# Nanobody edits against a CopG-family ribbon-helix-helix protein

The starting design is a 115-residue nanobody (VHH) set against a CopG-family ribbon-helix-helix protein from Clostridiaceae. All structures and outcomes here are computed predictions, and none has been tested experimentally.

Target sequence: MKKENGIWTLVTPTCHAALFDIAKGRKTPATKIVLNIIYNKMPEQLEDDYTFSTDGAKKIVITLNDKEYERITELVQKENVKPSKFLRMVIYTYLKQGGYIE

Starting binder sequence: QVQLQESGGGLVQAGGSLRLSCAVSGITSNSYIGYWYRQAPGKQRELVAIIGSDGDIYYADSAKGRFTISRDNTKNTVYLQMDNLKPEDTAVYYCNADYGGREYWGQGTQVTVSS

Predicted complex (target, then binder):
């Protein structure tokens, strides 16, 4: 299936650096790391990064096929937040609970 | 091949308005994420606004309340309506898009706001 869909988010520079360090260490694209979190390692409760500011924020884009897009859209609706905020919460919570950031 | 072409830049007095357009060609669907960036002389390029294919929108603090990003999926065009322009908005404005796992950039359009 073609991966023609994209969902974006903005994260702090700290979260971006930590995620990309994981990606580098696993020799795996960061977008695949994020998809694996959502499908296999989803945190029980998502946390909001209260330190988040648009100043210096870094972009992350996840490329999706149609089935992945539909599934993630369902998860976003369940959380009742915008898609970009959903992704930021997933990335932040995973990194924090895993001890990759403080 | 995917191409982005900006238009609508120019010289305008402070307090005035401009509408930037970014035509996206060479695509077979409207599943792209659209962006506007700007770069003032001597400064780093900065994000101004994002609009996703799902309609999710973000504005930088400098743009909130004055700029409006929008898109027309029948024309595959992204717009930036800029109102109440200030001299500090003077910059080259770049259209950027994510489509099919690749990133594409326009060549930029100059916006100059005189006092």
């Amino acid at each position: 299936m073609k991966k023609e869909n994209g969902i974006w988010t903005l994260v702090t520079p700290t979260c971006h650096a930590a995620l990309f360090d994981i990606a580098k260490g696993r020799k795996t694209p960061a977008t695949k790391i994020v998809l694996n979190i959502i499908y296999n390692k989803m945190p029980e409760q998502l946390e909001d990064d209260y330190t988040f500011s648009t100043d210096g924020a870094k972009k992350i884009v996840i490329t999706l096929n149609d089935k992945e897009y539909e599934r993630i859209t369902e998860l976003v609706q369940k959380e009742n937040v915008k898609p970009s905020k959903f992704l930021r919460m997933v990335i932040y919570t995973y990194l924090k609970q895993g001890g990759y950031i403080e | 091949q995917v191409q982005l072409q900006e238009s609508g830049g120019g010289l305008v007095q402070a307090g005035g308005s401009l509408r930037l357009s970014c035509a996206v060609s060479g695509i077979t669907s409207n599943s792209y994420i659209g962006y506007w960036y700007r770069q003032a002389p001597g400064k780093q390029r900065e994000l101004v606004a994002i609009i996703g294919s799902d309609g999710d929108i973000y504005y930088a603090d400098s743009a909130k309340g004055r700029f409006t990003i929008s898109r027309d999926n029948t024309k595959n065009t992204v717009y930036l309506q800029m109102d109440n322009l200030k001299p500090e908005d003077t910059a080259v404005y770049y259209c950027n898009a994510d489509y099919g796992g690749r990133e594409y950039w326009g060549q930029g359009t100059q916006v100059t706001v005189s006092s």

Numbering is sequential along each chain and follows no antibody scheme. The binder lies across the target's strands, with Ile33, Leu47, Ile50 and Tyr58 covering a patch around target Trp8 and Leu10. Binder Tyr35, Asn96, Asp98 and Glu103 gather around target Lys59, while binder Asp56 reaches target Ser84 and binder Ser31 hydrogen-bonds to target Asn5.

Each round edits one binder residue in the reference, meaning the best design so far.

## Round 1: Ser53→Gly

Binder Ser53, in CDR2, only grazes target Tyr69. If Ser53→Gly is engineered into this binder, the target is predicted to find it an essentially unchanged partner, and the reference stays.

Gly53 makes no lasting contact. Elsewhere, binder Ile33 gains target Val61, and binder Ser31 loses its bond to target Asn5. The serine side chain probably contributes little.

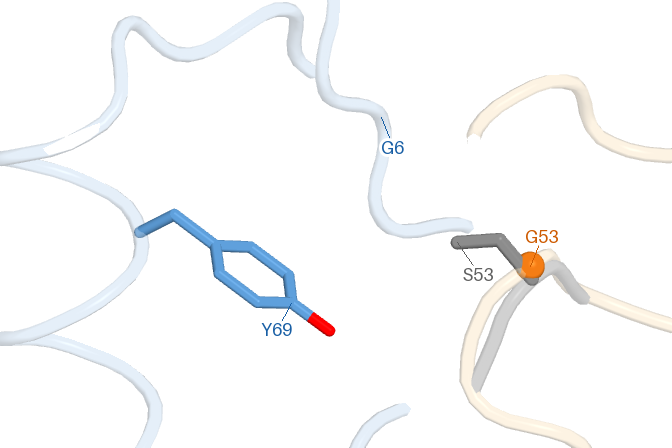
Ser53→Gly near target Gly6 and Tyr69, with the old side chain in gray, the new one in orange and target residues in blue. The close-ups each come from a single predicted structure, whose polar contacts are dashed; a bond that most other predictions lack is treated as absent in the text.

## Round 2: Asp56→Ile

Binder Asp56, in CDR2, rests against target Trp8, Lys82 and Pro83 and hydrogen-bonds to the side chain and backbone of Ser84. With Asp56→Ile in place, the binder is predicted to fall far short of the reference, and the edit is dropped.

The variant cannot be placed reliably on the target. Isoleucine has no side-chain hydrogen-bond acceptor, so losing the link to target Ser84 is a likely cause.

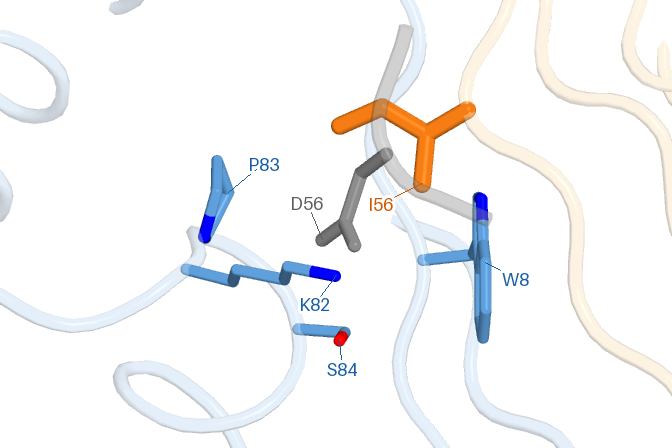
Asp56→Ile beside target Trp8, Lys82, Pro83 and Ser84.

## Round 3: Asp98→Tyr

Binder Asp98, in CDR3, forms a salt bridge with target Lys59 and touches target Val61. Once the Asp98→Tyr variant is considered, binding is expected to decrease sharply relative to the reference, which is retained.

No dependable binding geometry emerges. Tyrosine removes a negative charge beside the lysine and adds a bulky ring, and either could account for the loss.

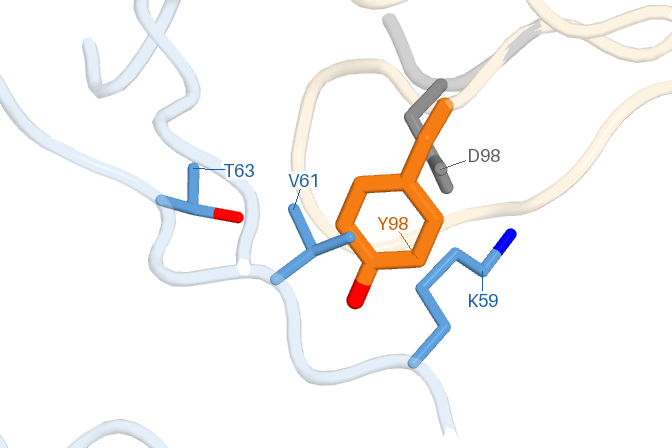
Asp98→Tyr, overlaid on the earlier design's pose, with target Lys59, Val61 and Thr63.

## Round 4: Asn96→Met

Binder Asn96, also in CDR3, hydrogen-bonds to target Lys59. With Asn96→Met, the binder appears in the prediction to bind less tightly, so asparagine stays.

The variant's position on the target is uncertain. A longer, nonpolar side chain plausibly suits the surroundings of a charged lysine less well than an amide does.

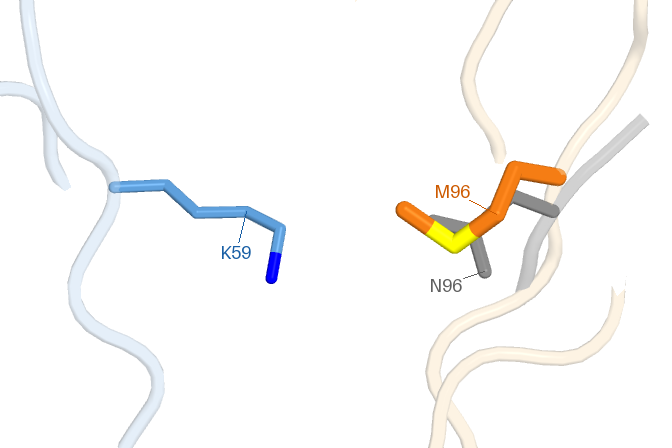
Asn96→Met next to target Lys59.

## Round 5: Asp56→Ser

Binder Asp56 hydrogen-bonds to target Ser84, close to target Lys82. If Asp56→Ser is engineered in, the target is predicted to find the binder a much looser partner, and the edit is set aside.

The modelled complex has no trustworthy arrangement. Serine can form hydrogen bonds but is shorter and uncharged, which suggests that polarity alone is insufficient here.

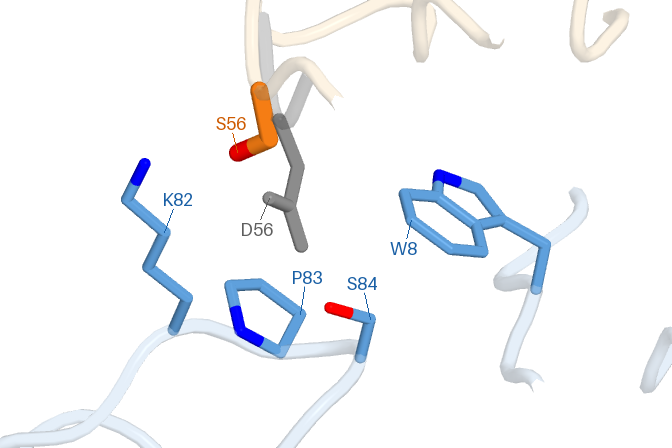
Asp56→Ser, superimposed on the earlier design's pose, with target Trp8, Lys82, Pro83 and Ser84.

## Round 6: Tyr35→Gln

Binder Tyr35, in CDR1, lies against target Lys59. With Tyr35→Gln in place, the binder is predicted to roughly match the reference, which remains unchanged.

Gln35 keeps that contact and adds a hydrogen bond to the lysine, perhaps offsetting the loss of the ring. As in round 1, binder Ile33 gains target Val61 and binder Ser31 releases target Asn5.

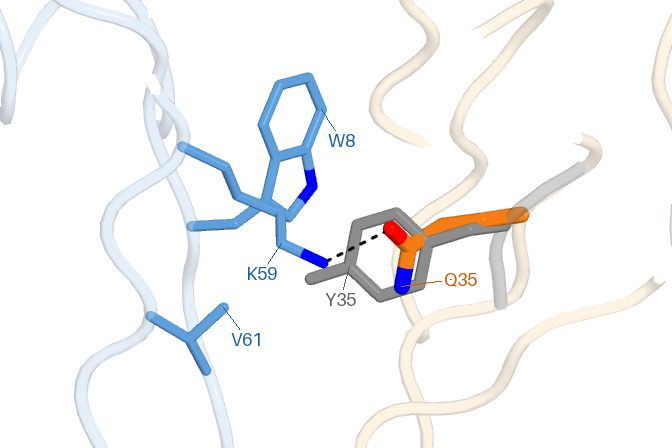
Tyr35→Gln with target Trp8, Lys59 and Val61.

## Round 7: Asp56→Glu

Binder Asp56 meets target Trp8, Lys82, Pro83 and Ser84. Once the Asp56→Glu variant is considered, binding is expected to increase greatly, and this design becomes the reference.

Glu56 keeps the hydrogen bonds to target Ser84 and now also packs against it, retaining Trp8 and Lys82 but leaving Pro83. The extra methylene may let the carboxylate settle into a better geometry. The shifts at binder Ile33 and Ser31 recur, but they also accompanied the neutral edits of rounds 1 and 6 and probably do not explain the gain.

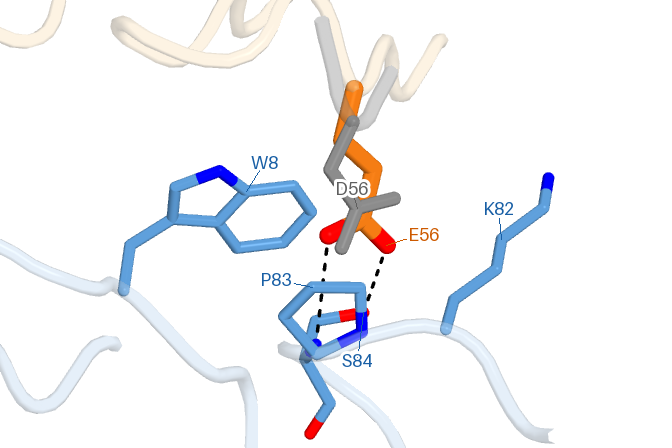
Asp56→Glu among target Trp8, Lys82, Pro83 and Ser84.

## Round 8: Glu56→Met

Binder Glu56 sits against target Trp8 and Lys82 and hydrogen-bonds to Ser84. With Glu56→Met, the binder is predicted to bind far less tightly, and glutamate is kept.

The variant finds no convincing position. Methionine has similar length and flexibility, so the missing carboxylate is the likely problem.

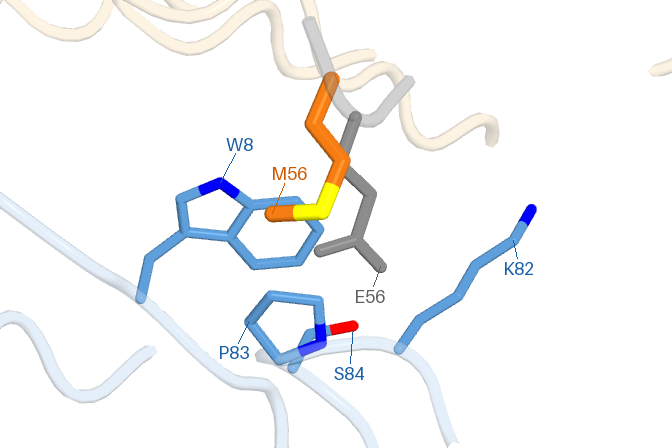
Glu56→Met beside target Trp8, Lys82, Pro83 and Ser84.

## Round 9: Asp54→Glu

Binder Asp54, in CDR2, brushes target Tyr69 and Pro83. If Asp54→Glu is engineered in, the target is expected to find the binder a far looser partner, so the reference holds.

The placement becomes unreliable, which such faint contacts do not explain. Aspartate may support the shape of the CDR2 turn that leads to binder Glu56.

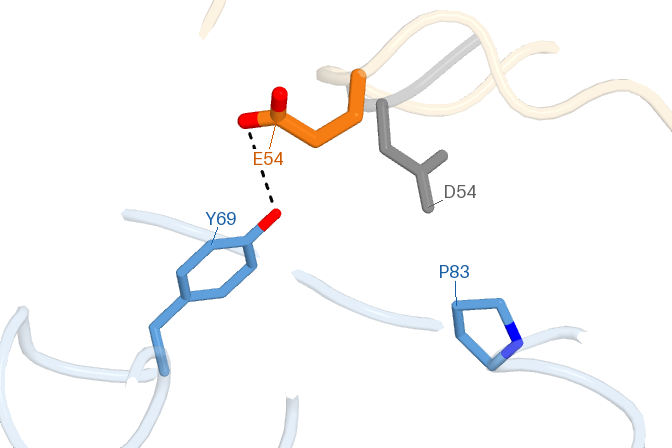
Asp54→Glu near target Tyr69 and Pro83.

## Round 10: Tyr99→Asn

Binder Tyr99, in CDR3, has no persistent contact with the target in the reference. With Tyr99→Asn in place, the binder is predicted to underperform the reference by a wide margin, and tyrosine stays.

Asn99 makes no persistent contact either, so the contacts offer no explanation. The ring might help hold CDR3 in shape.

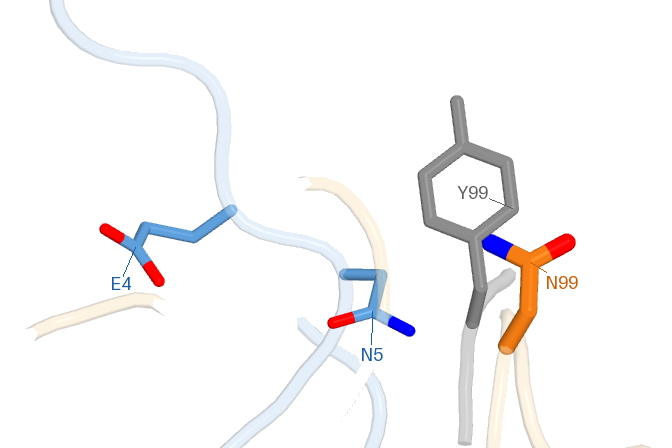
Tyr99→Asn with target Glu4 and Asn5.

## Round 11: Glu56→Tyr

Binder Glu56 holds target Ser84 through hydrogen bonds, alongside target Trp8 and Lys82. Once the Glu56→Tyr variant is considered, binding is expected to decrease steeply, and the edit is discarded.

The complex is left poorly defined. A neutral hydroxyl on a large, rigid ring probably cannot stand in for the carboxylate.

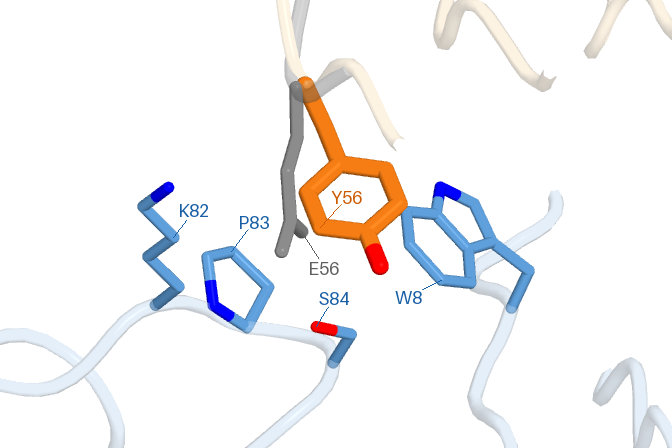
Glu56→Tyr, overlaid on the earlier design's pose, with target Trp8, Lys82, Pro83 and Ser84.

## Round 12: Ile33→Leu

Binder Ile33, in CDR1, nestles against target Gly6, Ile7, Trp8 and Val61. With Ile33→Leu, the modelled binder appears to bind much less tightly, so isoleucine remains.

Leu33 loses target Ile7 while keeping the rest. The two side chains share size and hydrophobicity but branch at different carbons, suggesting that this site is sensitive to exact shape.

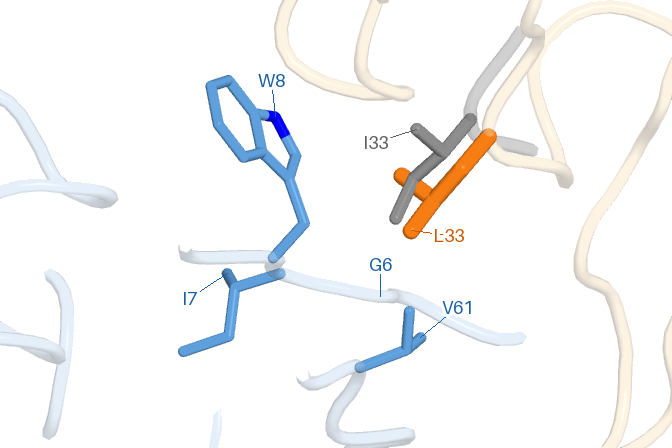
Ile33→Leu against target Gly6, Ile7, Trp8 and Val61.

## Round 13: Tyr58→Trp

Binder Tyr58, in CDR2, covers target Trp8, Leu10 and Thr54. If Tyr58→Trp is engineered in, the target is predicted to find the binder a tighter partner, and the variant becomes the reference.

Trp58 touches the same residues, and its larger ring plausibly buries this mostly nonpolar patch more fully. New framework hydrogen bonds may also contribute, from binder Tyr37 to target Lys59 and from binder Asp61 to target Thr54.

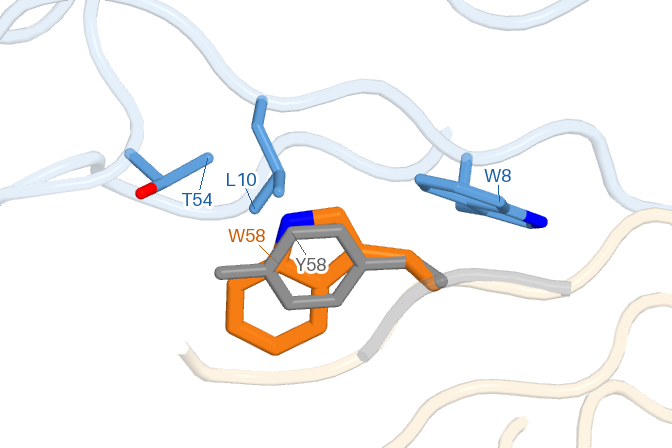
Tyr58→Trp with target Trp8, Leu10 and Thr54.

## Round 14: Glu56→Ile

Binder Glu56 contacts target Trp8, Lys82 and Ser84, now with binder Trp58 nearby. With Glu56→Ile in place, the binder is predicted to trail the reference by far, and the edit is not kept.

As in round 2, no reliable placement results. The gain from binder Trp58 apparently cannot make up for losing the acidic group.

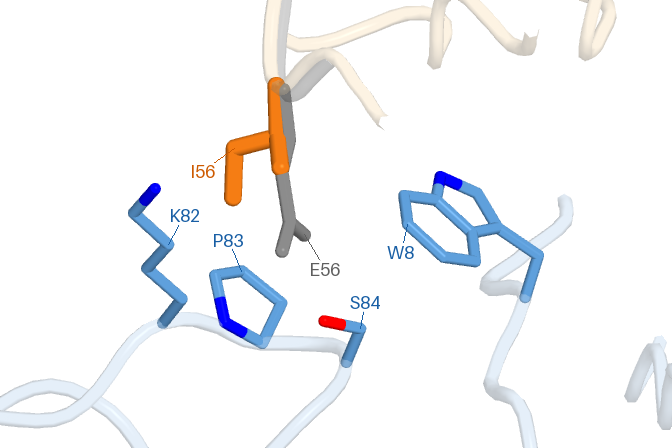
Glu56→Ile, superimposed on the earlier design's pose, with target Trp8, Lys82, Pro83 and Ser84.

## Round 15: Ser31→Lys

In the current reference, binder Ser31 in CDR1 hydrogen-bonds to the backbone of target Glu4. Once the Ser31→Lys variant is considered, binding is expected to increase, and it takes over as the reference.

Lys31 trades that bond for packing against target Glu4 and salt bridges with target Glu4 and Asp66. A long, positive side chain probably complements this acidic edge better than serine can.

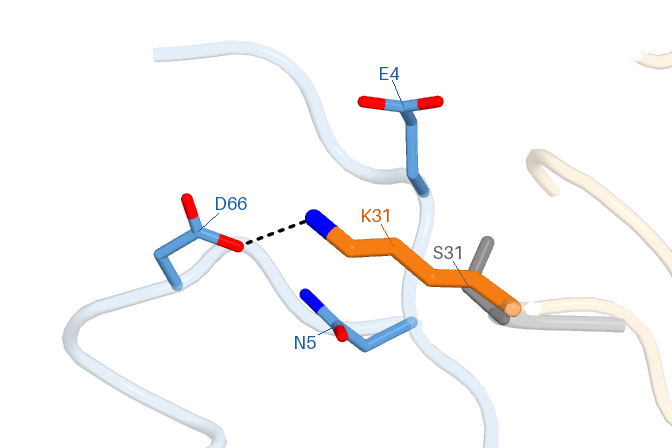
Ser31→Lys with target Glu4, Asn5 and Asp66.

## Round 16: Ile33→Thr

Binder Ile33 packs against target Gly6, Ile7, Trp8 and Val61. With Ile33→Thr, the binder is predicted to bind less tightly, and the reference stands.

Thr33 retains only target Trp8, while binder Asn96 replaces binder Tyr37 in hydrogen-bonding to target Lys59. Threonine branches like isoleucine but is smaller and polar. Taken with round 12, this suggests that both shape and nonpolar bulk matter.

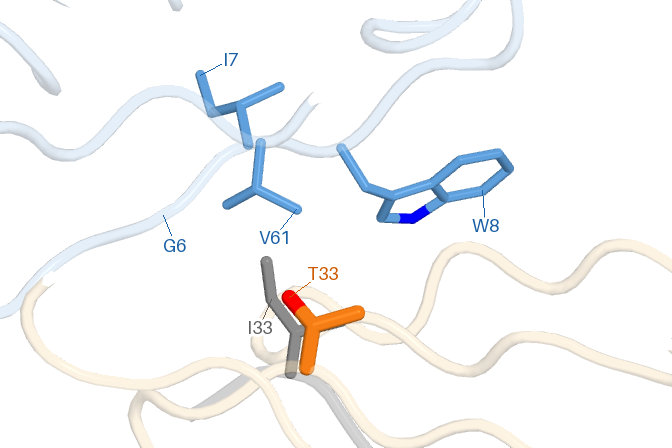
Ile33→Thr beside target Gly6, Ile7, Trp8 and Val61.

## The resulting design

The best design overall carries Ser31→Lys, Asp56→Glu and Tyr58→Trp. It is predicted to bind far better than the start, and its interface is modelled with confidence. Binder Tyr99 now packs against and hydrogen-bonds to target Glu4.

Final binder sequence: QVQLQESGGGLVQAGGSLRLSCAVSGITSNKYIGYWYRQAPGKQRELVAIIGSDGEIWYADSAKGRFTISRDNTKNTVYLQMDNLKPEDTAVYYCNADYGGREYWGQGTQVTVSS

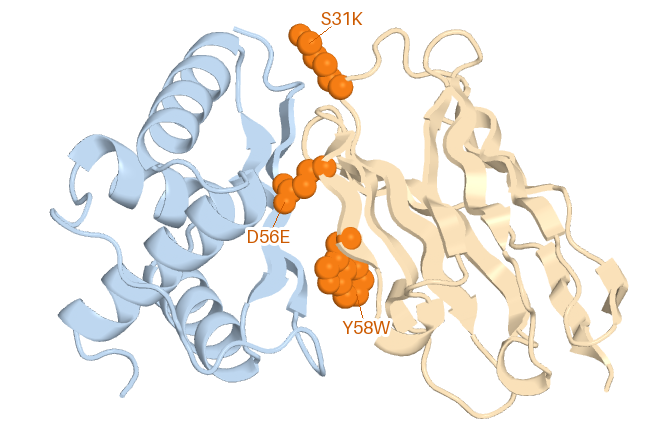
The whole final complex, with the target in pale blue, the binder in pale orange and side chains that differ from the start as orange spheres.

## What the target wants from a binder

The predictions favor a closely fitted nonpolar center flanked by matched charges. In the center, binder position 33 does best with isoleucine against target Gly6, Ile7, Trp8 and Val61, where leucine and threonine fall short. Position 58 prefers tryptophan to tyrosine over target Trp8 and Leu10, with binder Ile50 also meeting Trp8.

Among the flanking sites, binder position 56 favors a carboxylate facing target Ser84, with glutamate well ahead of aspartate. Every uncharged replacement tried there is predicted to weaken binding severely. Position 31 favors lysine, which reaches target Glu4 and Asp66. Target Lys59 is met by acidic and polar partners, including binder Asp98, Glu103 and Tyr37, and the predictions discourage tyrosine at binder position 98 or methionine at 96.

Binder positions 53 and 35 tolerate glycine and glutamine, respectively, without predicted benefit. Sparse contact does not guarantee such freedom, however, and the predictions favor leaving binder Asp54 and Tyr99 in place.